Scientist: How does a small helical protein grip a surface made largely of loops, where prolines, aromatic rings and methionines lie among polar groups that water already satisfies? That is the problem at this site on MsrB, the peptide methionine sulfoxide reductase of Escherichia fergusonii.

The target sequence is: MANKPSVDDLKENLSEMQFYVTQKHGTEPPYTGRLLHNKRDGVYRCLVCDTPLFNSQSKYDSGCGWPSFYEPVNENSIRYLTDLSHGMERIEIRCGHCDAHLGHVFPDGPQPTGERYCVNSASLSFTDEKSGDQIKG

The starting minibinder, 94 residues long, is: DDDAFIDAVLEDEESIGKVIGKFREAKKGADMKLFSKFMIKAIDKKVEDAFDFVWWAVENFGEYHKKELEELAKKLEKNHPKVAKELKKLLKAN

This is the structural model for those sequences.
């Protein structure tokens, strides 16, 4: 049985930015993310609960300053919420398992989906397919 | 010279991250004149990403630096009128 970490565990084990993004629904500054330019083959997982969220095959360079994907590994991996904060109308995306904030999805993405999942690097960990190495965002 | 500094930073994405991170860390004390110049040059280089930049800027600076962001919107009107309109809209809502 996989238990969700407590808030105290998260504060201890996450960086300030990782906690701000995943738990306080913040947005990391553009171009700061460790995984932004990661081109290795592998799986992007929720930093908090390790649920697979995106495959490297769907990652692309949108130029927007945050990791971008055109689809998740499956529909149930992502929870979608209408976000009206700051006078903006956006669709927030969260981890479907643990509800950690990931970022937003937009309808301006490439084929095949036309969608751009704009995801904070600080909400992800990456598992390299070849080496098994893990890189936290 | 701010322009030379910003041009050098924009050529290296690691440097972009460090500079933008420093603006966020400074919060109320952030150098918004330099930030505004940086934003204009960044938007000029990658106009299709400008809305995400503007949304991030409002999220982080809209409370303490509203007037400086309003000036930024005016400076963007000539070359980026849609971005300027979005920024003005966001600032009225906050």
């Amino acid at each position: 049985m996989a238990n969700k970490p407590s808030v105290d565990d998260l504060k201890e084990n996450l960086s300030e930015m990782q906690f701000y993004v995943t738990q306080k629904h913040g947005t990391e500054p553009p171009y700061t993310g460790r995984l932004l330019h990661n081109k290795r083959d592998g799986v992007y997982r929720c930093l908090v609960c390790d649920t697979p969220l995106f495959n490297s095959q769907s990652k692309y360079d949108s130029g927007c300053g945050w990791p971008s994907f055109y689809e998740p590994v499956n529909e149930n991996s992502i929870r979608y919420l209408t976000d009206l904060s700051h006078g903006m109308e956006r669709i927030e995306i969260r981890c479907g398992h643990c509800d950690a904030h990931l970022g937003h999805v937009f309808p301006d993405g490439p084929q095949p989906t036309g969608e751009r999942y704009c995801v904070n690097s600080a909400s992800l960990s990456f598992t390299d397919e070849k080496s098994g190495d893990q890189i936290k965002g | 010279d701010d322009d030379a500094f910003i041009d050098a930073v924009l050529e290296d994405e690691e440097s972009i991250g460090k500079v933008i991170g420093k603006f966020r860390e400074a919060k109320k004390g952030a150098d918004m004149k330099l930030f505004s110049k940086f934003m204009i040059k960044a938007i000029d280089k990658k106009v299709e990403d400008a809305f995400d930049f503007v949304w991030w800027a409002v999220e982080n600076f809209g409370e303490y630096h509203k007037k400086e962001l309003e000036e930024l919107a005016k400076k963007l009107e000539k070359n980026h009128p849609k971005v300027a309109k979005e920024l003005k809209k966001l600032l009225k809502a906050n």

Colleague: Every structure and outcome here is a computer model's view of the interface, and none is a laboratory measurement. Each round is compared with the current lead, the best design up to that point.

Scientist: The first replacement is K46->Y, in a binder loop. What happens?

Colleague: The starting design has no reliable placement on the target, so the lysine has no contacts to report. The replacement is predicted to be deleterious. The variant cannot be placed either, which leaves the reason unclear.

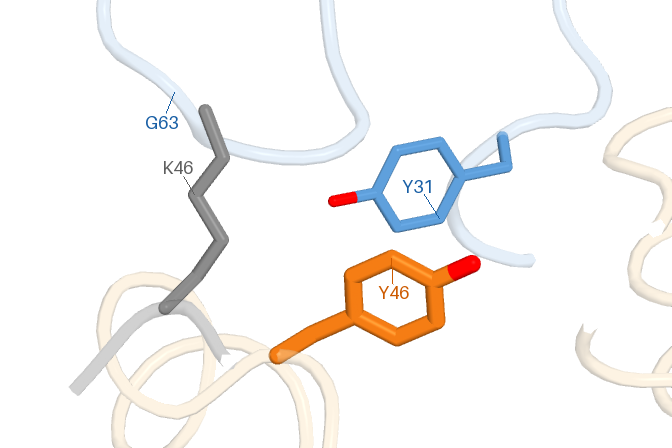
Binder K46->Y near target Y31 and G63, with the old side chain in gray, the new one in orange and target residues in blue. The close-ups each come from a single predicted structure, whose polar contacts are dashed; the discussion ignores those that don't recur across predictions.

Scientist: What about E13->D/K46->Y, which also shortens an acid in binder helix 2?

Colleague: Neither original residue has known partners. The pair is less likely to bind, by the model. Its position remains uncertain, and the start is still the current lead.

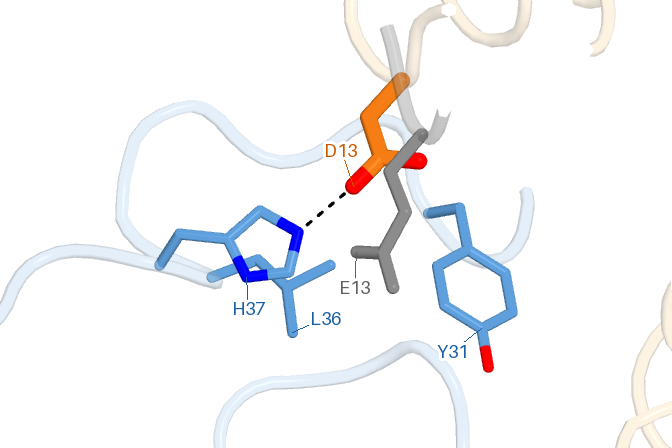
Binder E13->D with target Y31, L36 and H37.

Scientist: And G17->Q/R24->M, both in helix 2?

Colleague: Again the old contacts are undefined. This combination is predicted to be deleterious. With no dependable complex, I cannot say whether added bulk or lost charge is responsible.

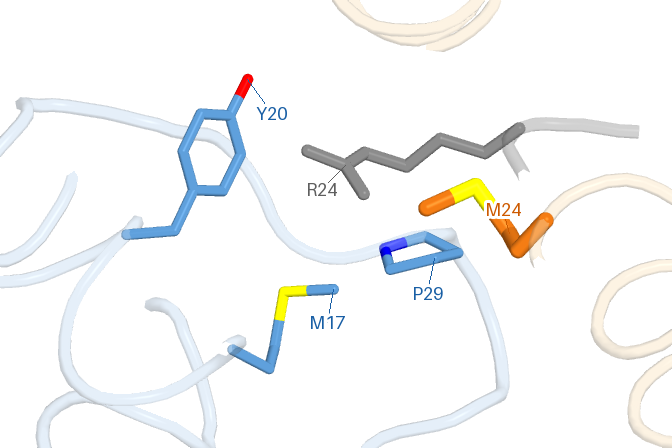
Binder R24->M beside target M17, Y20 and P29.

Scientist: In binder helix 4, D52->Y trades an acid for an aromatic ring. How does it fare?

Colleague: The aspartate's partners cannot be assigned in the starting design. The model rates the variant less likely to bind. It finds no convincing arrangement to explain why, and the aspartate stays.

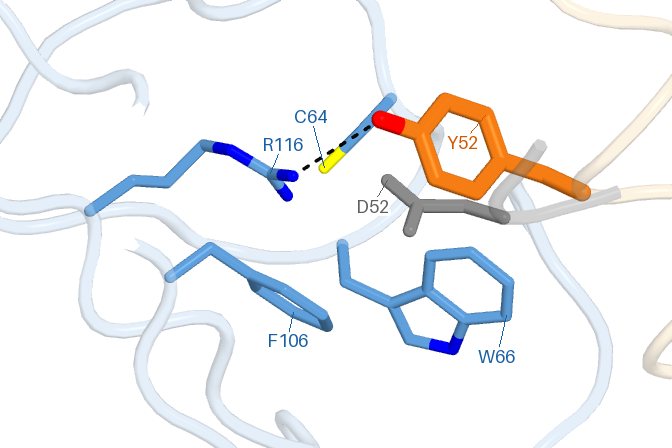
Binder D52->Y with target C64, W66, F106 and R116.

Scientist: What does I20->L/D49->G do, across helices 2 and 4?

Colleague: Both old residues lack defined contacts. The modelled interface improves, and this becomes the current lead. The binder now has a definite placement, with its L20 against target P30 and its G49 making no lasting contact. Leucine may fit the proline ring better, or removing the acid may help indirectly, but the two effects are not separated.

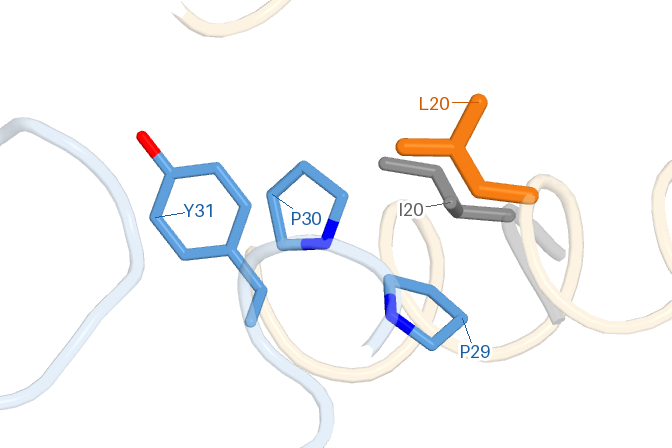
Binder I20->L beside target P29, P30 and Y31.

Scientist: Next is R24->H in helix 2. What is the arginine doing beforehand?

Colleague: It forms a salt bridge with target E16 and lies against target M17 and Y20. The replacement is predicted to be beneficial and is kept. Histidine gives up the salt bridge, retains M17 and Y20, and adds target P29, while binder E48 meets target G63. A compact ring may suit this largely nonpolar patch better than a long, charged chain.

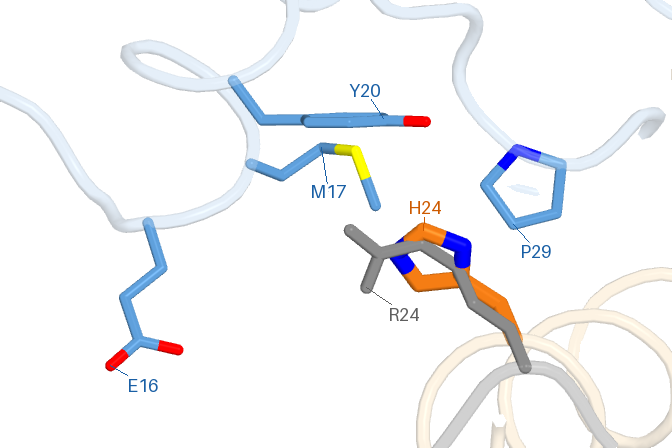
Binder R24->H among target E16, M17, Y20 and P29.

Scientist: How about G21->F/F53->Y?

Colleague: Binder G21, in helix 2, only grazes target P29 and T32, while F53, in helix 4, rests on target P30, Y31 and W66. The pair is more likely to bind, by the model, and both carry forward. F21 reaches target M17, and Y53 keeps the old ring contacts while hydrogen bonding to target Y31. Binder K46 also meets Y31, and binder E48 leaves target G63. Either the added nonpolar surface or the hydrogen bond could account for the gain.

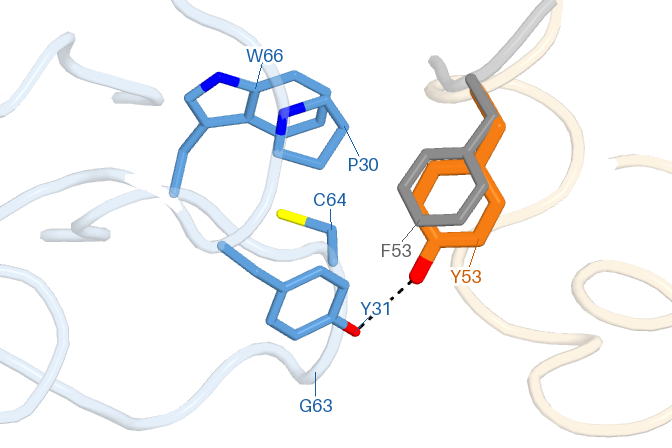
Binder F53->Y with target P30, Y31, G63, C64 and W66.

Scientist: E13->Q/E59->A removes two negative charges. What do those glutamates touch?

Colleague: Binder E13 lies against target Y31 and hydrogen bonds to target H37. Binder E59, in helix 4, nestles against target T27, bonding to its side chain and backbone. The modelled interface deteriorates sharply, so both glutamates stay. Q13 contacts target Y31 and T32 and bonds to the Y31 backbone instead of H37, while A59 has no stable partner. Binder I16 loses target Y31, and binder H24 loses target M17 and P29. Losing the T27 bonds is a plausible cause, though neither replacement is tested alone.

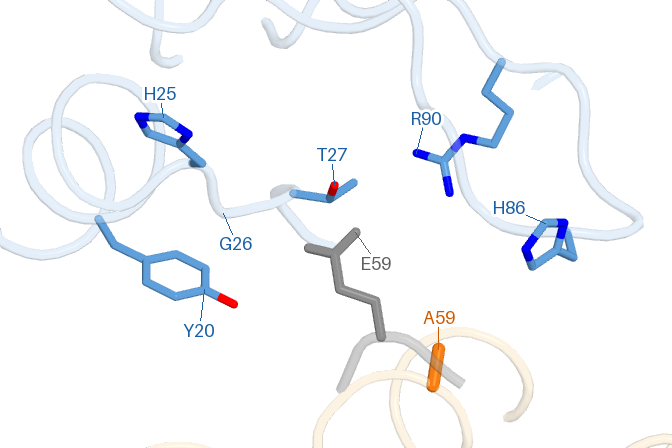
Binder E59->A with target Y20, H25, G26, T27, H86 and R90.

Scientist: What follows from W56->E in helix 4?

Colleague: The tryptophan spans target T27, P29, P30 and W66, and hydrogen bonds to the T27 backbone. Replacing it is predicted to be strongly deleterious, and the model can no longer place the binder reliably. Glutamate probably fails because it offers neither the broad ring face nor the indole hydrogen bond donor. The current lead stands.

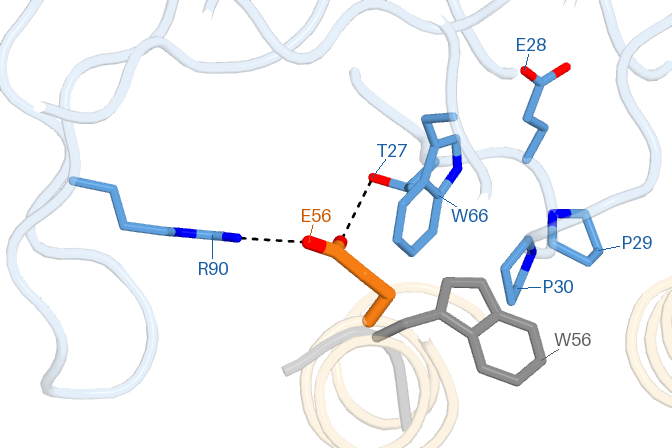
Binder W56->E with target T27, E28, P29, P30, W66 and R90.

Scientist: And K46->L/E59->Y?

Colleague: Binder K46 leans on target Y31, and E59 has its hydrogen bonds to target T27. By the model, this variant is far less likely to bind, and it is set aside. L46 still touches Y31. Y59 contacts target G26, T27 and H86, but bonds to the backbone of target H25 instead. As with alanine, the T27 bonds disappear, which suggests they matter, although a second replacement again clouds the comparison.

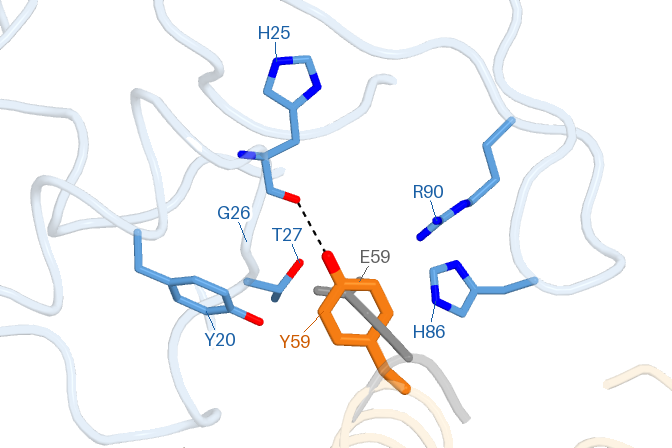
Binder E59->Y near target Y20, H25, G26, T27, H86 and R90.

Scientist: What is the effect of D52->G/L90->S?

Colleague: In the current lead, D52 touches target W66 and forms a salt bridge with target R116. Binder L90, in helix 5, sits against target M88. The modelled interface deteriorates greatly, and no trustworthy placement survives. The lost charge pair, the lost nonpolar contact or a helix loosened by glycine could each contribute. Neither replacement is kept.

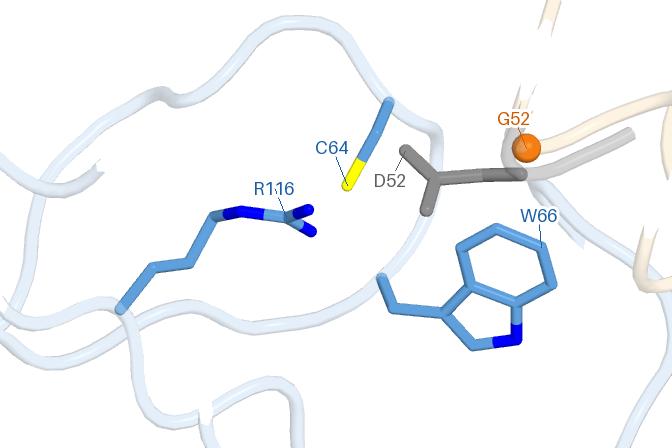
Binder D52->G, with the variant laid onto the earlier design's pose, near target C64, W66 and R116.

Scientist: A57->L/E86->L puts leucines into helices 4 and 5. What does the model say?

Colleague: Neither old residue touches the target consistently. The pair is predicted to be beneficial and joins the current lead. L86 settles against target M88, while L57 still has no regular target partner. Binder K89 also reaches M88, binder F21 adds target T32, and binder N60 hydrogen bonds to target Y20. Leucine is probably a better neighbor for methionine than glutamate is, though L57 might help through the binder's own packing.

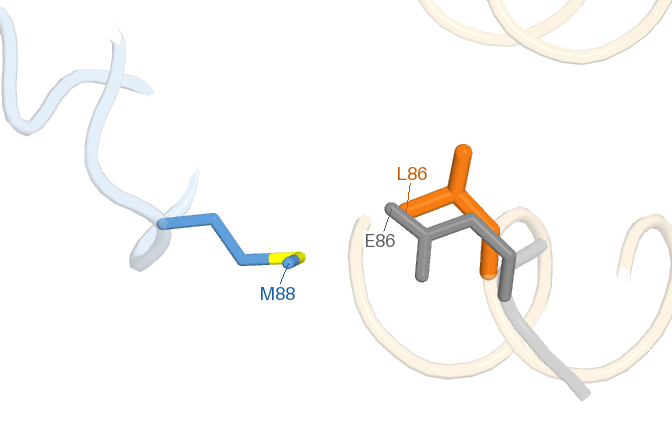
Binder E86->L beside target M88.

Scientist: What about A42->L in helix 3?

Colleague: The alanine has no persistent target contact. The modelled interface improves, and the leucine is retained. It only brushes target Y31, but binder Y53 gains a hydrogen bond to the backbone of target C64. Meanwhile binder E59 loses contact with target G26, and binder N94 loses a bond to target H86. The benefit may be indirect, through a shift in how the binder sits.

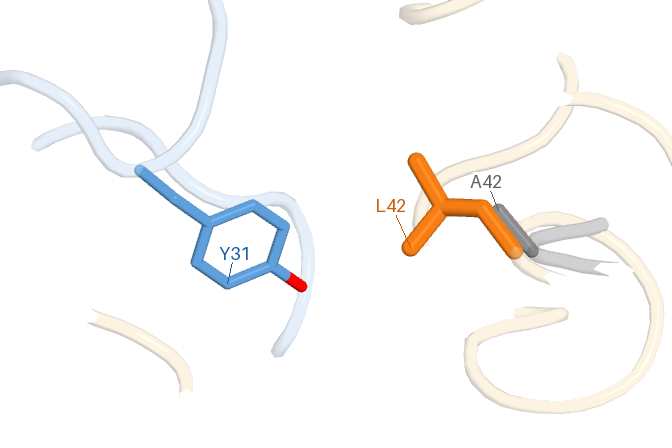
Binder A42->L near target Y31.

Scientist: How does W55->Y/V58->T, in helix 4, compare?

Colleague: Binder W55 covers target H86, M88 and R90, and V58 touches that same histidine. The change is predicted to be neutral, so the current lead is unchanged. Y55 keeps only R90 and T58 has no firm contact, but binder E59 gains contacts with target G26 and T27 and a hydrogen bond to target Y20. Those gains may offset the losses.

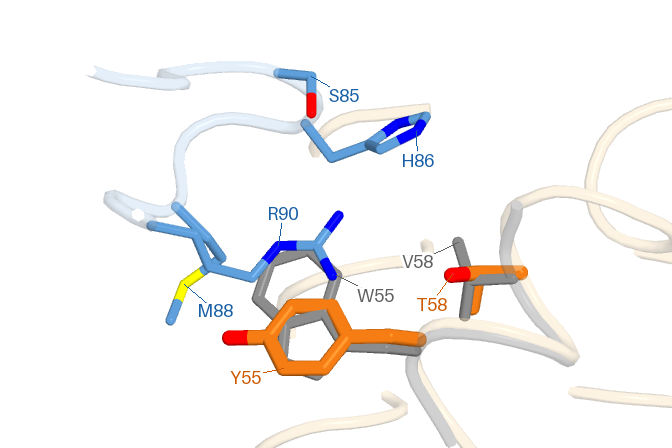
Binder W55->Y/V58->T with target S85, H86, M88 and R90.

Scientist: And L20->I/L90->Y, which restores the starting isoleucine and adds a ring?

Colleague: Binder L20 rests on target P30, and L90 on target M88. The model finds this variant less likely to bind, so both leucines stay. I20 touches target P29 and P30, Y90 touches target H86 and M88, and binder N94 regains its bond to H86. However, binder H24 loses target M17 and Y20. Extra local contacts may come at the expense of fit elsewhere. A preference for leucine at binder position 20 agrees with the earlier round, but neither round isolates it.

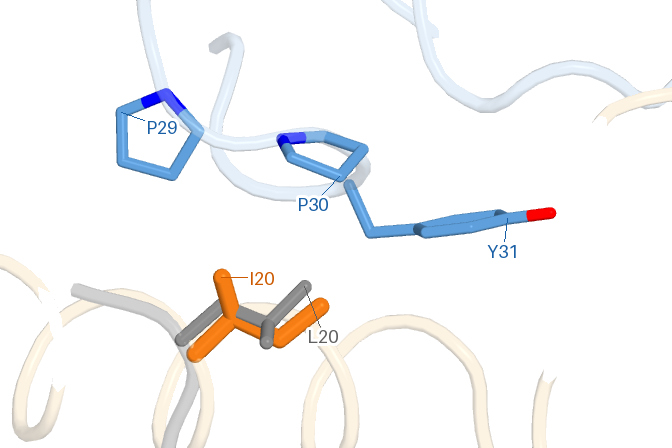
Binder L20->I with target P29, P30 and Y31.

Scientist: What happens with Y53->L alone?

Colleague: The tyrosine fits against target P30, Y31, C64 and W66, hydrogen bonding to Y31 and the C64 backbone. The modelled interface deteriorates, and tyrosine is kept. Leucine merely skims P30 and W66, and binder H24 loses target M17. Nonpolar character alone seems insufficient here, probably because leucine lacks the ring's reach and the hydroxyl.

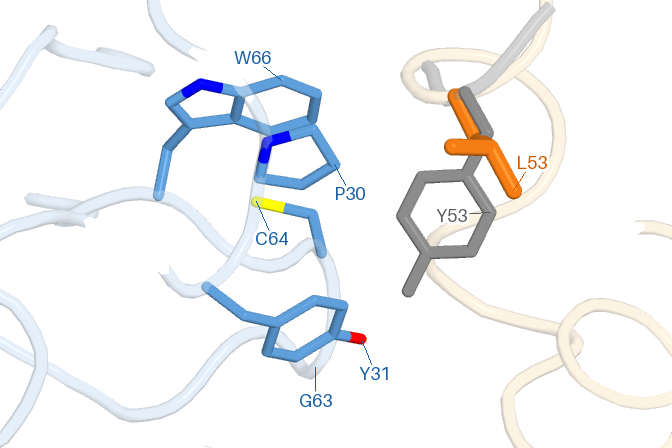
Binder Y53->L among target P30, Y31, G63, C64 and W66.

Scientist: F21->N swaps a ring for a small amide. How does that go?

Colleague: The phenylalanine lies against target M17 and T32. By the model, the variant is about as likely to bind, and the current lead stays. N21 makes only glancing contact with target M17, P29 and T32, so the ring appears dispensable in this setting. That hints that Y53 matters more in their earlier pairing, without proving it.

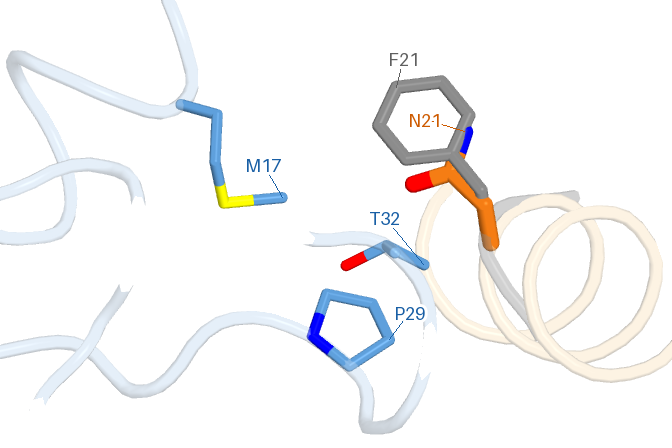
Binder F21->N near target M17, P29 and T32.

Scientist: What about E13->D/F21->V?

Colleague: Binder E13 touches target Y31 and bonds to target H37, while F21 contacts target M17 and T32. The pair is predicted to be neutral and is not carried forward. D13 keeps Y31 and both touches and bonds to H37, while V21 keeps only T32. The shorter acid apparently does the same job, and binder position 21 again looks tolerant.

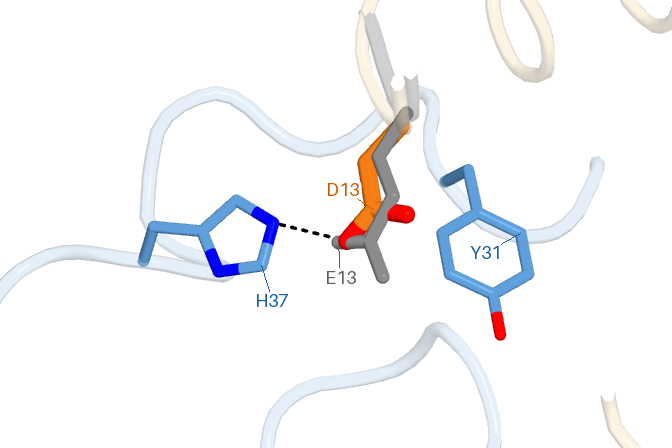
Binder E13->D beside target Y31 and H37.

Scientist: Which design ranks highest overall?

Colleague: The one carrying I20->L/G21->F/R24->H/A42->L/D49->G/F53->Y/A57->L/E86->L. By the model, it is far more likely to bind than the start, and its interface is predicted with confidence.

Its sequence is: DDDAFIDAVLEDEESIGKVLFKFHEAKKGADMKLFSKFMIKLIDKKVEGAFDYVWWLVENFGEYHKKELEELAKKLEKNHPKVAKLLKKLLKAN

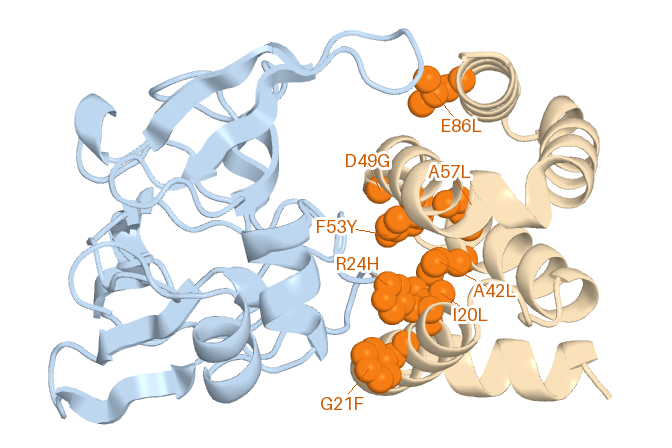
The whole final complex, with the target in pale blue, the binder in pale orange and side chains that differ from the start as orange spheres.

Scientist: So what does this target want from a binder?

Colleague: The predictions favor an aromatic center that also makes hydrogen bonds. Binder W56 and Y53 cover the surface around target P30 and W66, while bonding to target T27, Y31 and C64. Beside them, the model prefers histidine to arginine at binder position 24, against target M17, Y20 and P29, and leucine to alanine at binder position 42.

On the less certain evidence of paired replacements, it favors binder L20 against target P30, and binder L86 and L90 around target M88. It also favors keeping acids with specific partners: binder D52 for target R116, binder E59 for target T27, and either acid at binder position 13 for target H37.

Binder position 21 tolerates smaller side chains, as does 55 when changed together with 58. The predictions argue against replacing the central rings with an acid or a leucine, stripping the acids of their partners, or assuming that a bulkier residue with more contacts makes a better interface.